The starting design is an antibody Fv, a heavy and a light variable domain, modelled against a largely helical surface of a CRP-like cAMP-binding protein from Gammaproteobacteria.

Target: MTQRTLSDGEALFRIQEASNELYQVVSGKIKCNIYSQDGTEVVIGTLLSGETFGEQGLIDELPRATNTYSVGDSVVNVLSKRHFFRLNHKHPEINTQLLIMFSHRMRVAFEVNTDNLTLPLHQRLARCIYRIVLNQSSKMAQNNELEITISHADLARMVGVSRQSVSKELKQMEREKLICIQYGKIVINNMDALSKAYHDAN

Starting design: VH: DVKLQESGGGSVKLGGSLKLSCVVSGFDDDVYLTSWVRQTPEKRLELVAVIDDSGNTKYYPDNVKGRFTISRDNAENTLYLQMSSLKSEDTALYYCARRLIFLFYMPYWGQGTSVTVSS VL: DIQLTQSPASLAVSLGQRATISCRASQSLNHSPRIYLHWYQHKPGQPPKLLIKYVSTLQSGVPARFSGSGSGTDFTLNIHPVEEEDTATYYCQHSEYMPATFGGGTKLEIK

Co-folded model of the target and the binder:
Amino acid sequence: MTQRTLSDGEALFRIQEASNELYQVVSGKIKCNIYSQDGTEVVIGTLLSGETFGEQGLIDELPRATNTYSVGDSVVNVLSKRHFFRLNHKHPEINTQLLIMFSHRMRVAFEVNTDNLTLPLHQRLARCIYRIVLNQSSKMAQNNELEITISHADLARMVGVSRQSVSKELKQMEREKLICIQYGKIVINNMDALSKAYHDAN
Amino acid sequence: DVKLQESGGGSVKLGGSLKLSCVVSGFDDDVYLTSWVRQTPEKRLELVAVIDDSGNTKYYPDNVKGRFTISRDNAENTLYLQMSSLKSEDTALYYCARRLIFLFYMPYWGQGTSVTVSS
Amino acid sequence: DIQLTQSPASLAVSLGQRATISCRASQSLNHSPRIYLHWYQHKPGQPPKLLIKYVSTLQSGVPARFSGSGSGTDFTLNIHPVEEEDTATYYCQHSEYMPATFGGGTKLEIK
Repeated sequence: MTQRTLSDGEALFRIQEASNELYQVVSGKIKCNIYSQDGTEVVIGTLLSGETFGEQGLIDELPRATNTYSVGDSVVNVLSKRHFFRLNHKHPEINTQLLIMFSHRMRVAFEVNTDNLTLPLHQRLARCIYRIVLNQSSKMAQNNELEITISHADLARMVGVSRQSVSKELKQMEREKLICIQYGKIVINNMDALSKAYHDAN
Repeated sequence: DVKLQESGGGSVKLGGSLKLSCVVSGFDDDVYLTSWVRQTPEKRLELVAVIDDSGNTKYYPDNVKGRFTISRDNAENTLYLQMSSLKSEDTALYYCARRLIFLFYMPYWGQGTSVTVSS
Repeated sequence: DIQLTQSPASLAVSLGQRATISCRASQSLNHSPRIYLHWYQHKPGQPPKLLIKYVSTLQSGVPARFSGSGSGTDFTLNIHPVEEEDTATYYCQHSEYMPATFGGGTKLEIK
């Protein structure tokens, strides 16, 4: 593995580029997004220290499905396509783990699509925050805090509404004692209540 | 097959320091997380440090953070655990253990090296 | 941190009988695409040995008399039929969150 340093706003790869490598975040934050024809940004997700990404196009041999950009300064480890396939061939169980991971991502995608079609903003936002908290429990990262580092603007881009609408809903969630809003982050005060809000929408 | 051999254990007084080594044999191109795991006299197993193959991602639980440092020398295929400010609760049998980065269990363990901290 | 509580702390079982070891997690382990709970066997003078991964999947080379089950907070290791070489301490372990933690261990003795 090699390392690559990224400056704020620097792209790691863009949609439609050839898929030749996968990456792991060492430090900083990586944002995954897509731009619509009118230039509207949709944030697919963010990646923190220890998280791995970019493997999809290595597996299916298709171009990059999203753009990726550094938020602030970031460092990533780089694993070549050739090295990834050698690992995968030597350890067939990696294929099983990847299939399970992709099956889970597909289920999440179904949930998000259903949320967007059926739920009011309050519930969509609560479920979005819940998914971010679960995802931050990376098995490789030293992060065991019940908090997320994400801007209100990026949350808005994830749920498809204005930043002002997200800020209003977050204040309501704070009044309900589900969260505590801090500069640049959201602290989870009541994980059980947040989990219940997530499961009750089904 | 990957083999792990720990060394550097011994007796040391309270507040002392000790450096453990883990030599990895059986070259391969796999990507690992490598851990130090200790077994206390009460037979409890505890994770005490983790490092990835790049050496850039490290983890320490709170009870050893600031006192233990994990490092690696890839030229010598060796990992190290530098222990300082040793306490009686650090008395244990120390294992080196590995897992593949994509798989979440630890199939590879060394034989262990014993550390005794005495007053 | 997720705490794992094993019971019993020790048990003695006759040859050919069933041994059952429980592992309880302080919070549910159903948050990931699969459950990251594993079982290890530790015999004195040997390194720990992986028996079961992801709750119920046998590691290569492990006899079929070992089995695992469970979900949520409650997990079980079964050994049936128990053989003499099964004298060991057994540990559950999660890798759901950092730090990965182990259960307190269950010592199995053959009568």

Residues are numbered sequentially along each chain, not by an antibody scheme. All structures and binding effects here, however plausible, are computed rather than measured.

In CDR-H3, heavy F102 rests among target L22, T52, F84 and I94, and heavy L103 lies against target E93 and I94. Heavy Y105 and light K53 make polar contacts with target E93, while light R34, Y36 and Y54 hydrogen-bond to target Q97. To one side, the aspartates of CDR-H1, heavy D28, D29 and D30, form salt bridges with target R86 or K90. To the other, CDR-L3 reaches target S137 and K139.

## Trial 1: heavy F104W

Heavy F104, in CDR-H3, lies against target Q97. With tryptophan in its place, the variant underperforms the starting design in silico by a wide margin. No reliable bound arrangement is predicted, so there are no new contacts to read. Tryptophan keeps the aromatic character, which suggests that its larger ring system is the difficulty.

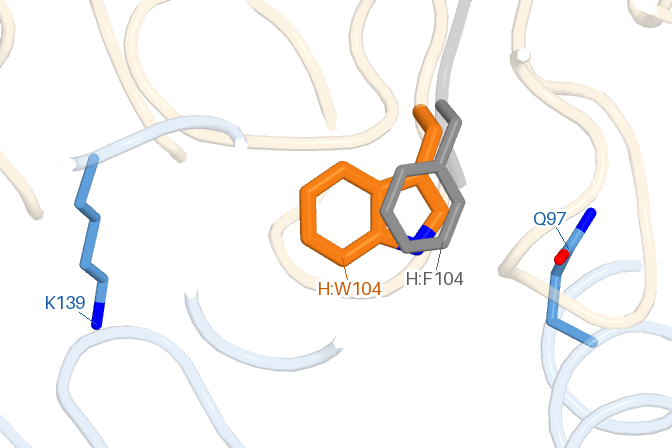
Heavy F104W near target Q97 and K139, with the old side chain in gray, the new one in orange and target residues in blue. Throughout, dashed lines are the polar contacts of just the one model drawn; the discussion ignores those that don't recur across predictions.

## Trial 2: light K53Y

Light K53, a framework residue, forms a salt bridge with target E93. Mutating it to tyrosine gives a design that greatly underperforms the start in silico and cannot be placed on the target with confidence. Tyrosine can donate a hydrogen bond but has no positive charge, so loss of the ion pair is a likely cause.

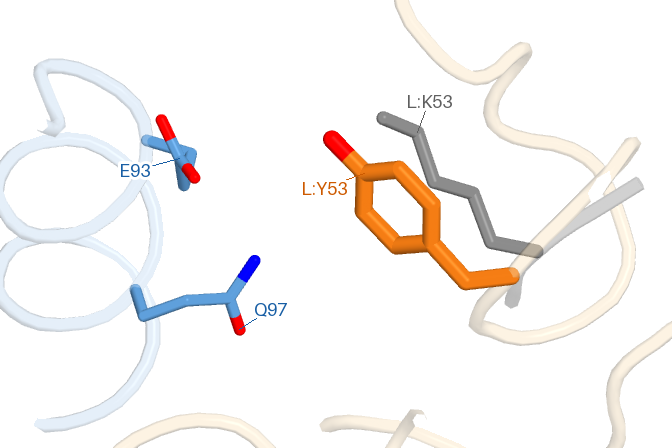
Light K53Y beside target E93 and Q97.

## Trial 3: heavy F104L

Leucine replaces the heavy F104 ring that leans on target Q97. In silico, this variant falls far below the starting design, and its position on the target is uncertain. Leucine is hydrophobic but smaller and not flat, so hydrophobicity alone appears insufficient here.

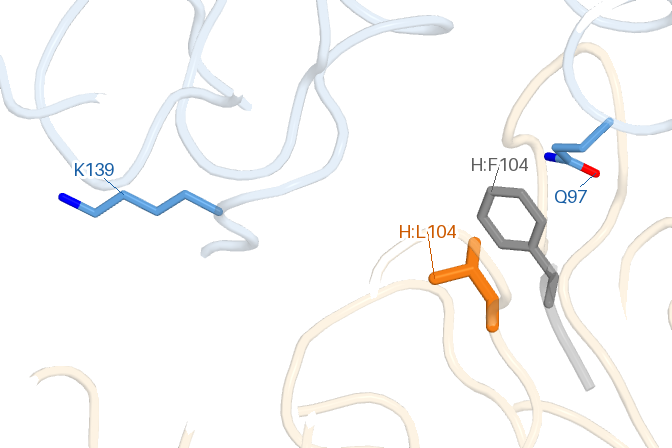
Heavy F104L with target Q97 and K139.

## Trial 4: heavy V31D

Heavy V31, in CDR-H1, nestles against target M1 and L87 and is changed to aspartate. The mutant underperforms the start badly in silico, and no trustworthy complex emerges. A carboxylate beside these nonpolar side chains would probably give up water without gaining a partner. It also adds negative charge directly after a run of aspartates.

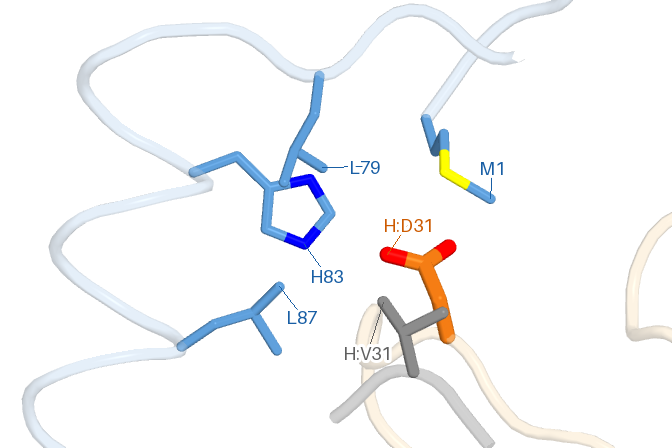
Heavy V31D among target M1, L79, H83 and L87.

## Trial 5: heavy F104E

This trial exchanges heavy F104, which contacts target Q97, for glutamate. The result underperforms the starting design in silico, though less severely than the tryptophan and leucine variants. Its binding mode is unresolved. Losing the ring's packing surface plausibly accounts for the drop, but no contact explains why it is milder.

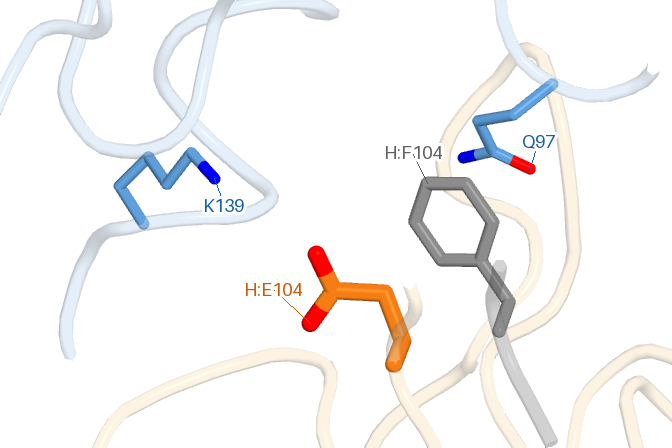
Heavy F104E alongside target Q97 and K139.

## Trial 6: heavy Y105W

Heavy Y105, in CDR-H3, both lies against target E93 and hydrogen-bonds to it. Substituting tryptophan causes a steep fall in silico relative to the start, leaving no dependable model of the interface. The indole NH can donate a hydrogen bond, but from a different position on a bulkier ring, so it probably cannot stand in for the tyrosine hydroxyl.

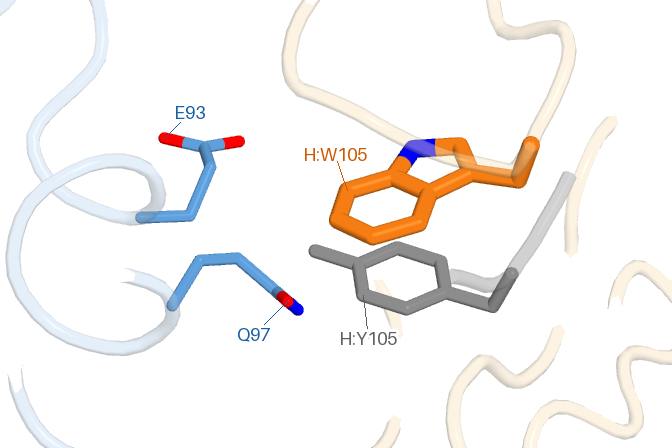
Heavy Y105W with target E93 and Q97.

## Trial 7: light R34N

In CDR-L1, light R34 hydrogen-bonds to target Q97 and rests on target I100. Asparagine at this position strongly underperforms the original arginine in silico. The prediction does not settle on a complex. Asparagine is polar but uncharged and much shorter, and it may be unable to reach target Q97 while also covering target I100.

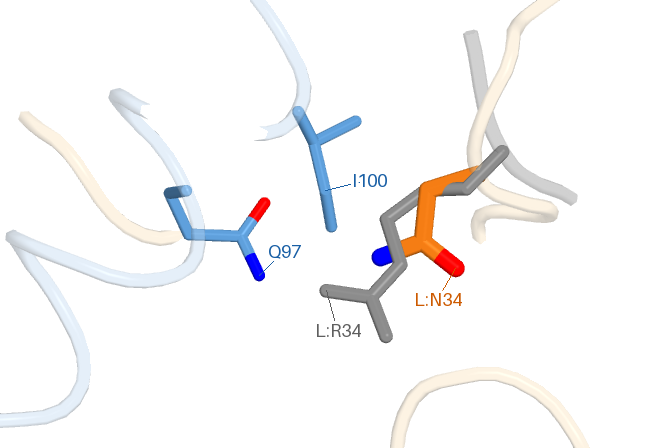
Light R34N near target Q97 and I100.

## Trial 8: heavy F104V

Valine takes the place of heavy F104, next to target Q97. The variant underperforms the start in silico by a large margin, without a credible bound structure. A short, branched side chain probably cannot fill the space of the ring. Since larger, smaller and charged replacements all lose ground, this position seems to depend on the particular size and flat shape of phenylalanine.

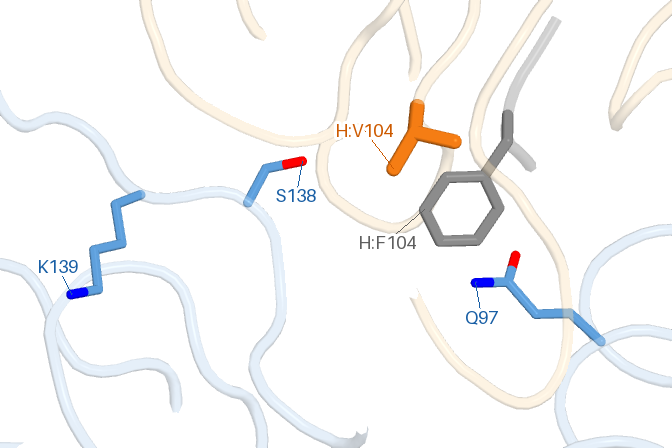
Heavy F104V with target Q97, S138 and K139.

## Trial 9: heavy F102N

Heavy F102 occupies the mostly hydrophobic patch formed by target L22, T52, F84 and I94. When it becomes asparagine, the design heavily underperforms the start in silico, and its contacts cannot be assigned reliably. A small amide would likely leave the patch underfilled and put polar atoms in oily surroundings.

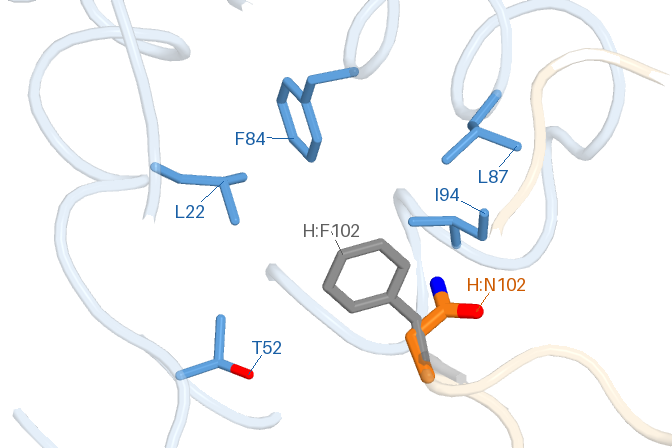
Heavy F102N, superimposed on the earlier design's pose, with target L22, T52, F84, L87 and I94.

## Trial 10: heavy F102P

Proline is substituted for the same heavy F102, the ring that meets target L22, T52, F84 and I94. In silico the mutant trails the starting design by far and yields no convincing complex. Proline is nonpolar, but it has little reach and restricts the backbone. Both replacements remove the large ring, which is the simplest explanation for their shared outcome.

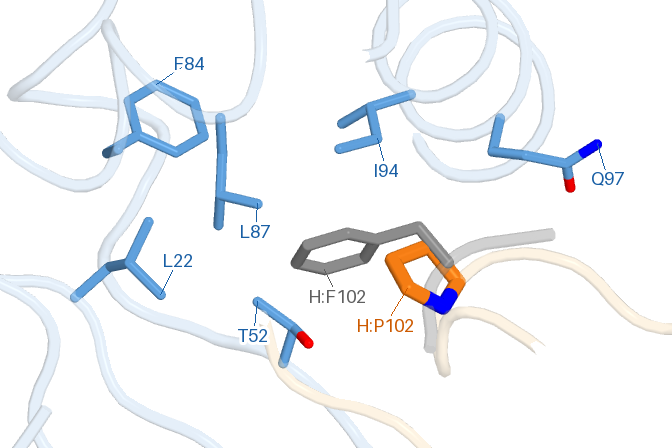
Heavy F102P with target L22, T52, F84, L87, I94 and Q97.

## Trial 11: heavy L100P

Heavy L100, early in CDR-H3, sits against target H91. The proline mutant sharply underperforms the start in silico, and where it would dock is unclear. Besides shortening the side chain, proline removes a backbone NH and may distort the loop that presents heavy F102 and its neighbors.

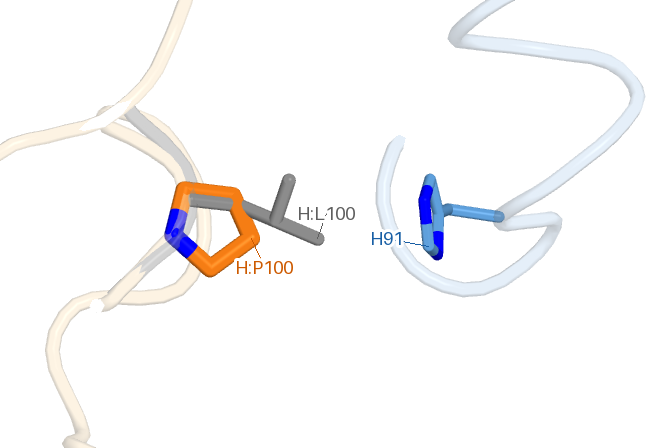
Heavy L100P, overlaid on the earlier design's pose, beside target H91.

## Trial 12: heavy D52N

Heavy D52, in CDR-H2, only grazes target N77. Asparagine keeps its shape and removes its charge. This variant outperforms the start in silico by a wide margin and becomes the best design so far, so the mutation is carried forward.

Heavy N52 itself makes only marginal contact, with target Q3, but the antibody shifts on the target. Heavy D29 trades its backbone hydrogen bond to target H83 for a side-chain one and now packs against that histidine. Heavy D30 gains a hydrogen bond to the backbone of target M1 and stops packing against target L87 and K90. The benefit therefore seems indirect: removing a charge from the rim may let the neighboring CDR-H1 settle more favorably.

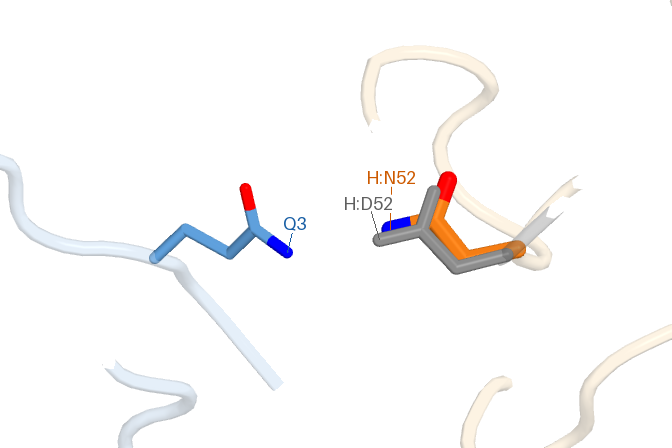
Heavy D52N near target Q3, with the old binder superimposed on the new pose.

## Trial 13: heavy D30V

Heavy D30 now touches target M1 and hydrogen-bonds to its backbone. Replacing it with valine gives a variant that greatly underperforms the best design so far in silico, with no reliable placement on the target. Valine could pack against methionine, but its side chain cannot form a hydrogen bond, which suggests that the polar contact matters here.

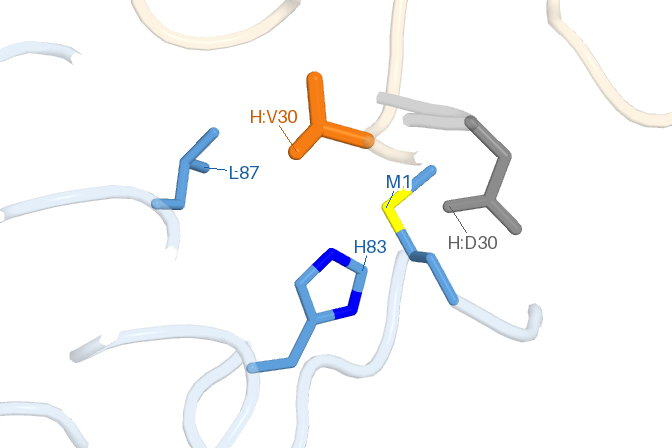
Heavy D30V, overlaid on the earlier design's pose, with target M1, H83 and L87.

## Trial 14: light N30D

Light N30, in CDR-L1, brushes target L134 and S137 and is mutated to aspartate. In silico, the new design outperforms the best design so far, and the mutation is kept.

Light D30 touches the same target residues just as lightly, and the changes appear elsewhere. Light Y97 gains packing against target Q24 and V26, and heavy Y105 against target E93, while light Y36 loses its hydrogen bond to target Q97. The added charge may subtly adjust how the light chain sits, but the local contacts do not explain the gain.

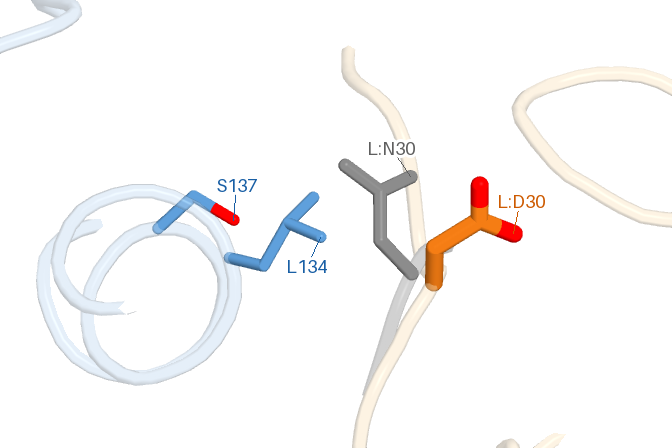
Light N30D beside target L134 and S137.

## The final design and what the target favors

The best design overall carries heavy D52N/light N30D and far outperforms the starting design in silico.

Final design: VH: DVKLQESGGGSVKLGGSLKLSCVVSGFDDDVYLTSWVRQTPEKRLELVAVINDSGNTKYYPDNVKGRFTISRDNAENTLYLQMSSLKSEDTALYYCARRLIFLFYMPYWGQGTSVTVSS VL: DIQLTQSPASLAVSLGQRATISCRASQSLDHSPRIYLHWYQHKPGQPPKLLIKYVSTLQSGVPARFSGSGSGTDFTLNIHPVEEEDTATYYCQHSEYMPATFGGGTKLEIK

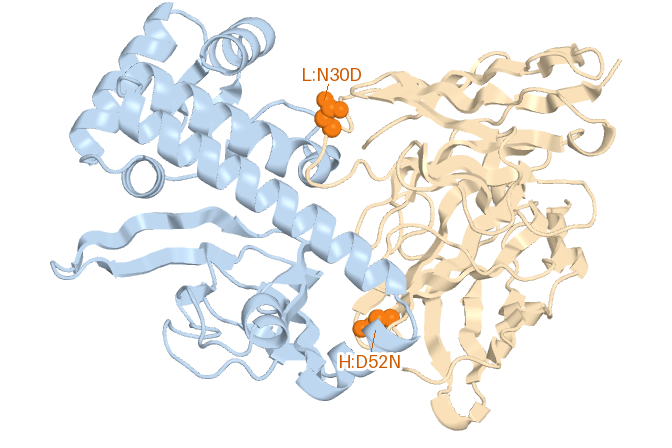
The whole final complex, with the target in pale blue, the binder in pale orange and the side chains of heavy D52N/light N30D as orange spheres.

The predictions favor a hydrophobic CDR-H3 at the center of the interface. Heavy F102 supplies a large ring, finally seated among target L22, Q24, L79, L87 and I94. Heavy L100 covers target H91, and heavy F104, now against target G50, does better as phenylalanine than as any replacement tried. Nearby, heavy V31 offers a nonpolar side chain to target M1 and L87.

Around this center, the predictions favor polar side chains of suitable length and charge: lysine at light 53 and tyrosine at heavy 105 for target E93, arginine at light 34 for target Q97 and I100, and aspartate at heavy 30 for the backbone of target M1.

They disfavor resizing the CDR-H3 aromatics, proline at heavy 100 or 102, polar groups against hydrophobic patches, and loss of the established polar partners. The gains in predicted binding come from the rim, where asparagine at heavy 52 and aspartate at light 30 change charge while preserving shape. Because these changes run in opposite directions, the preference for charge appears specific to each site.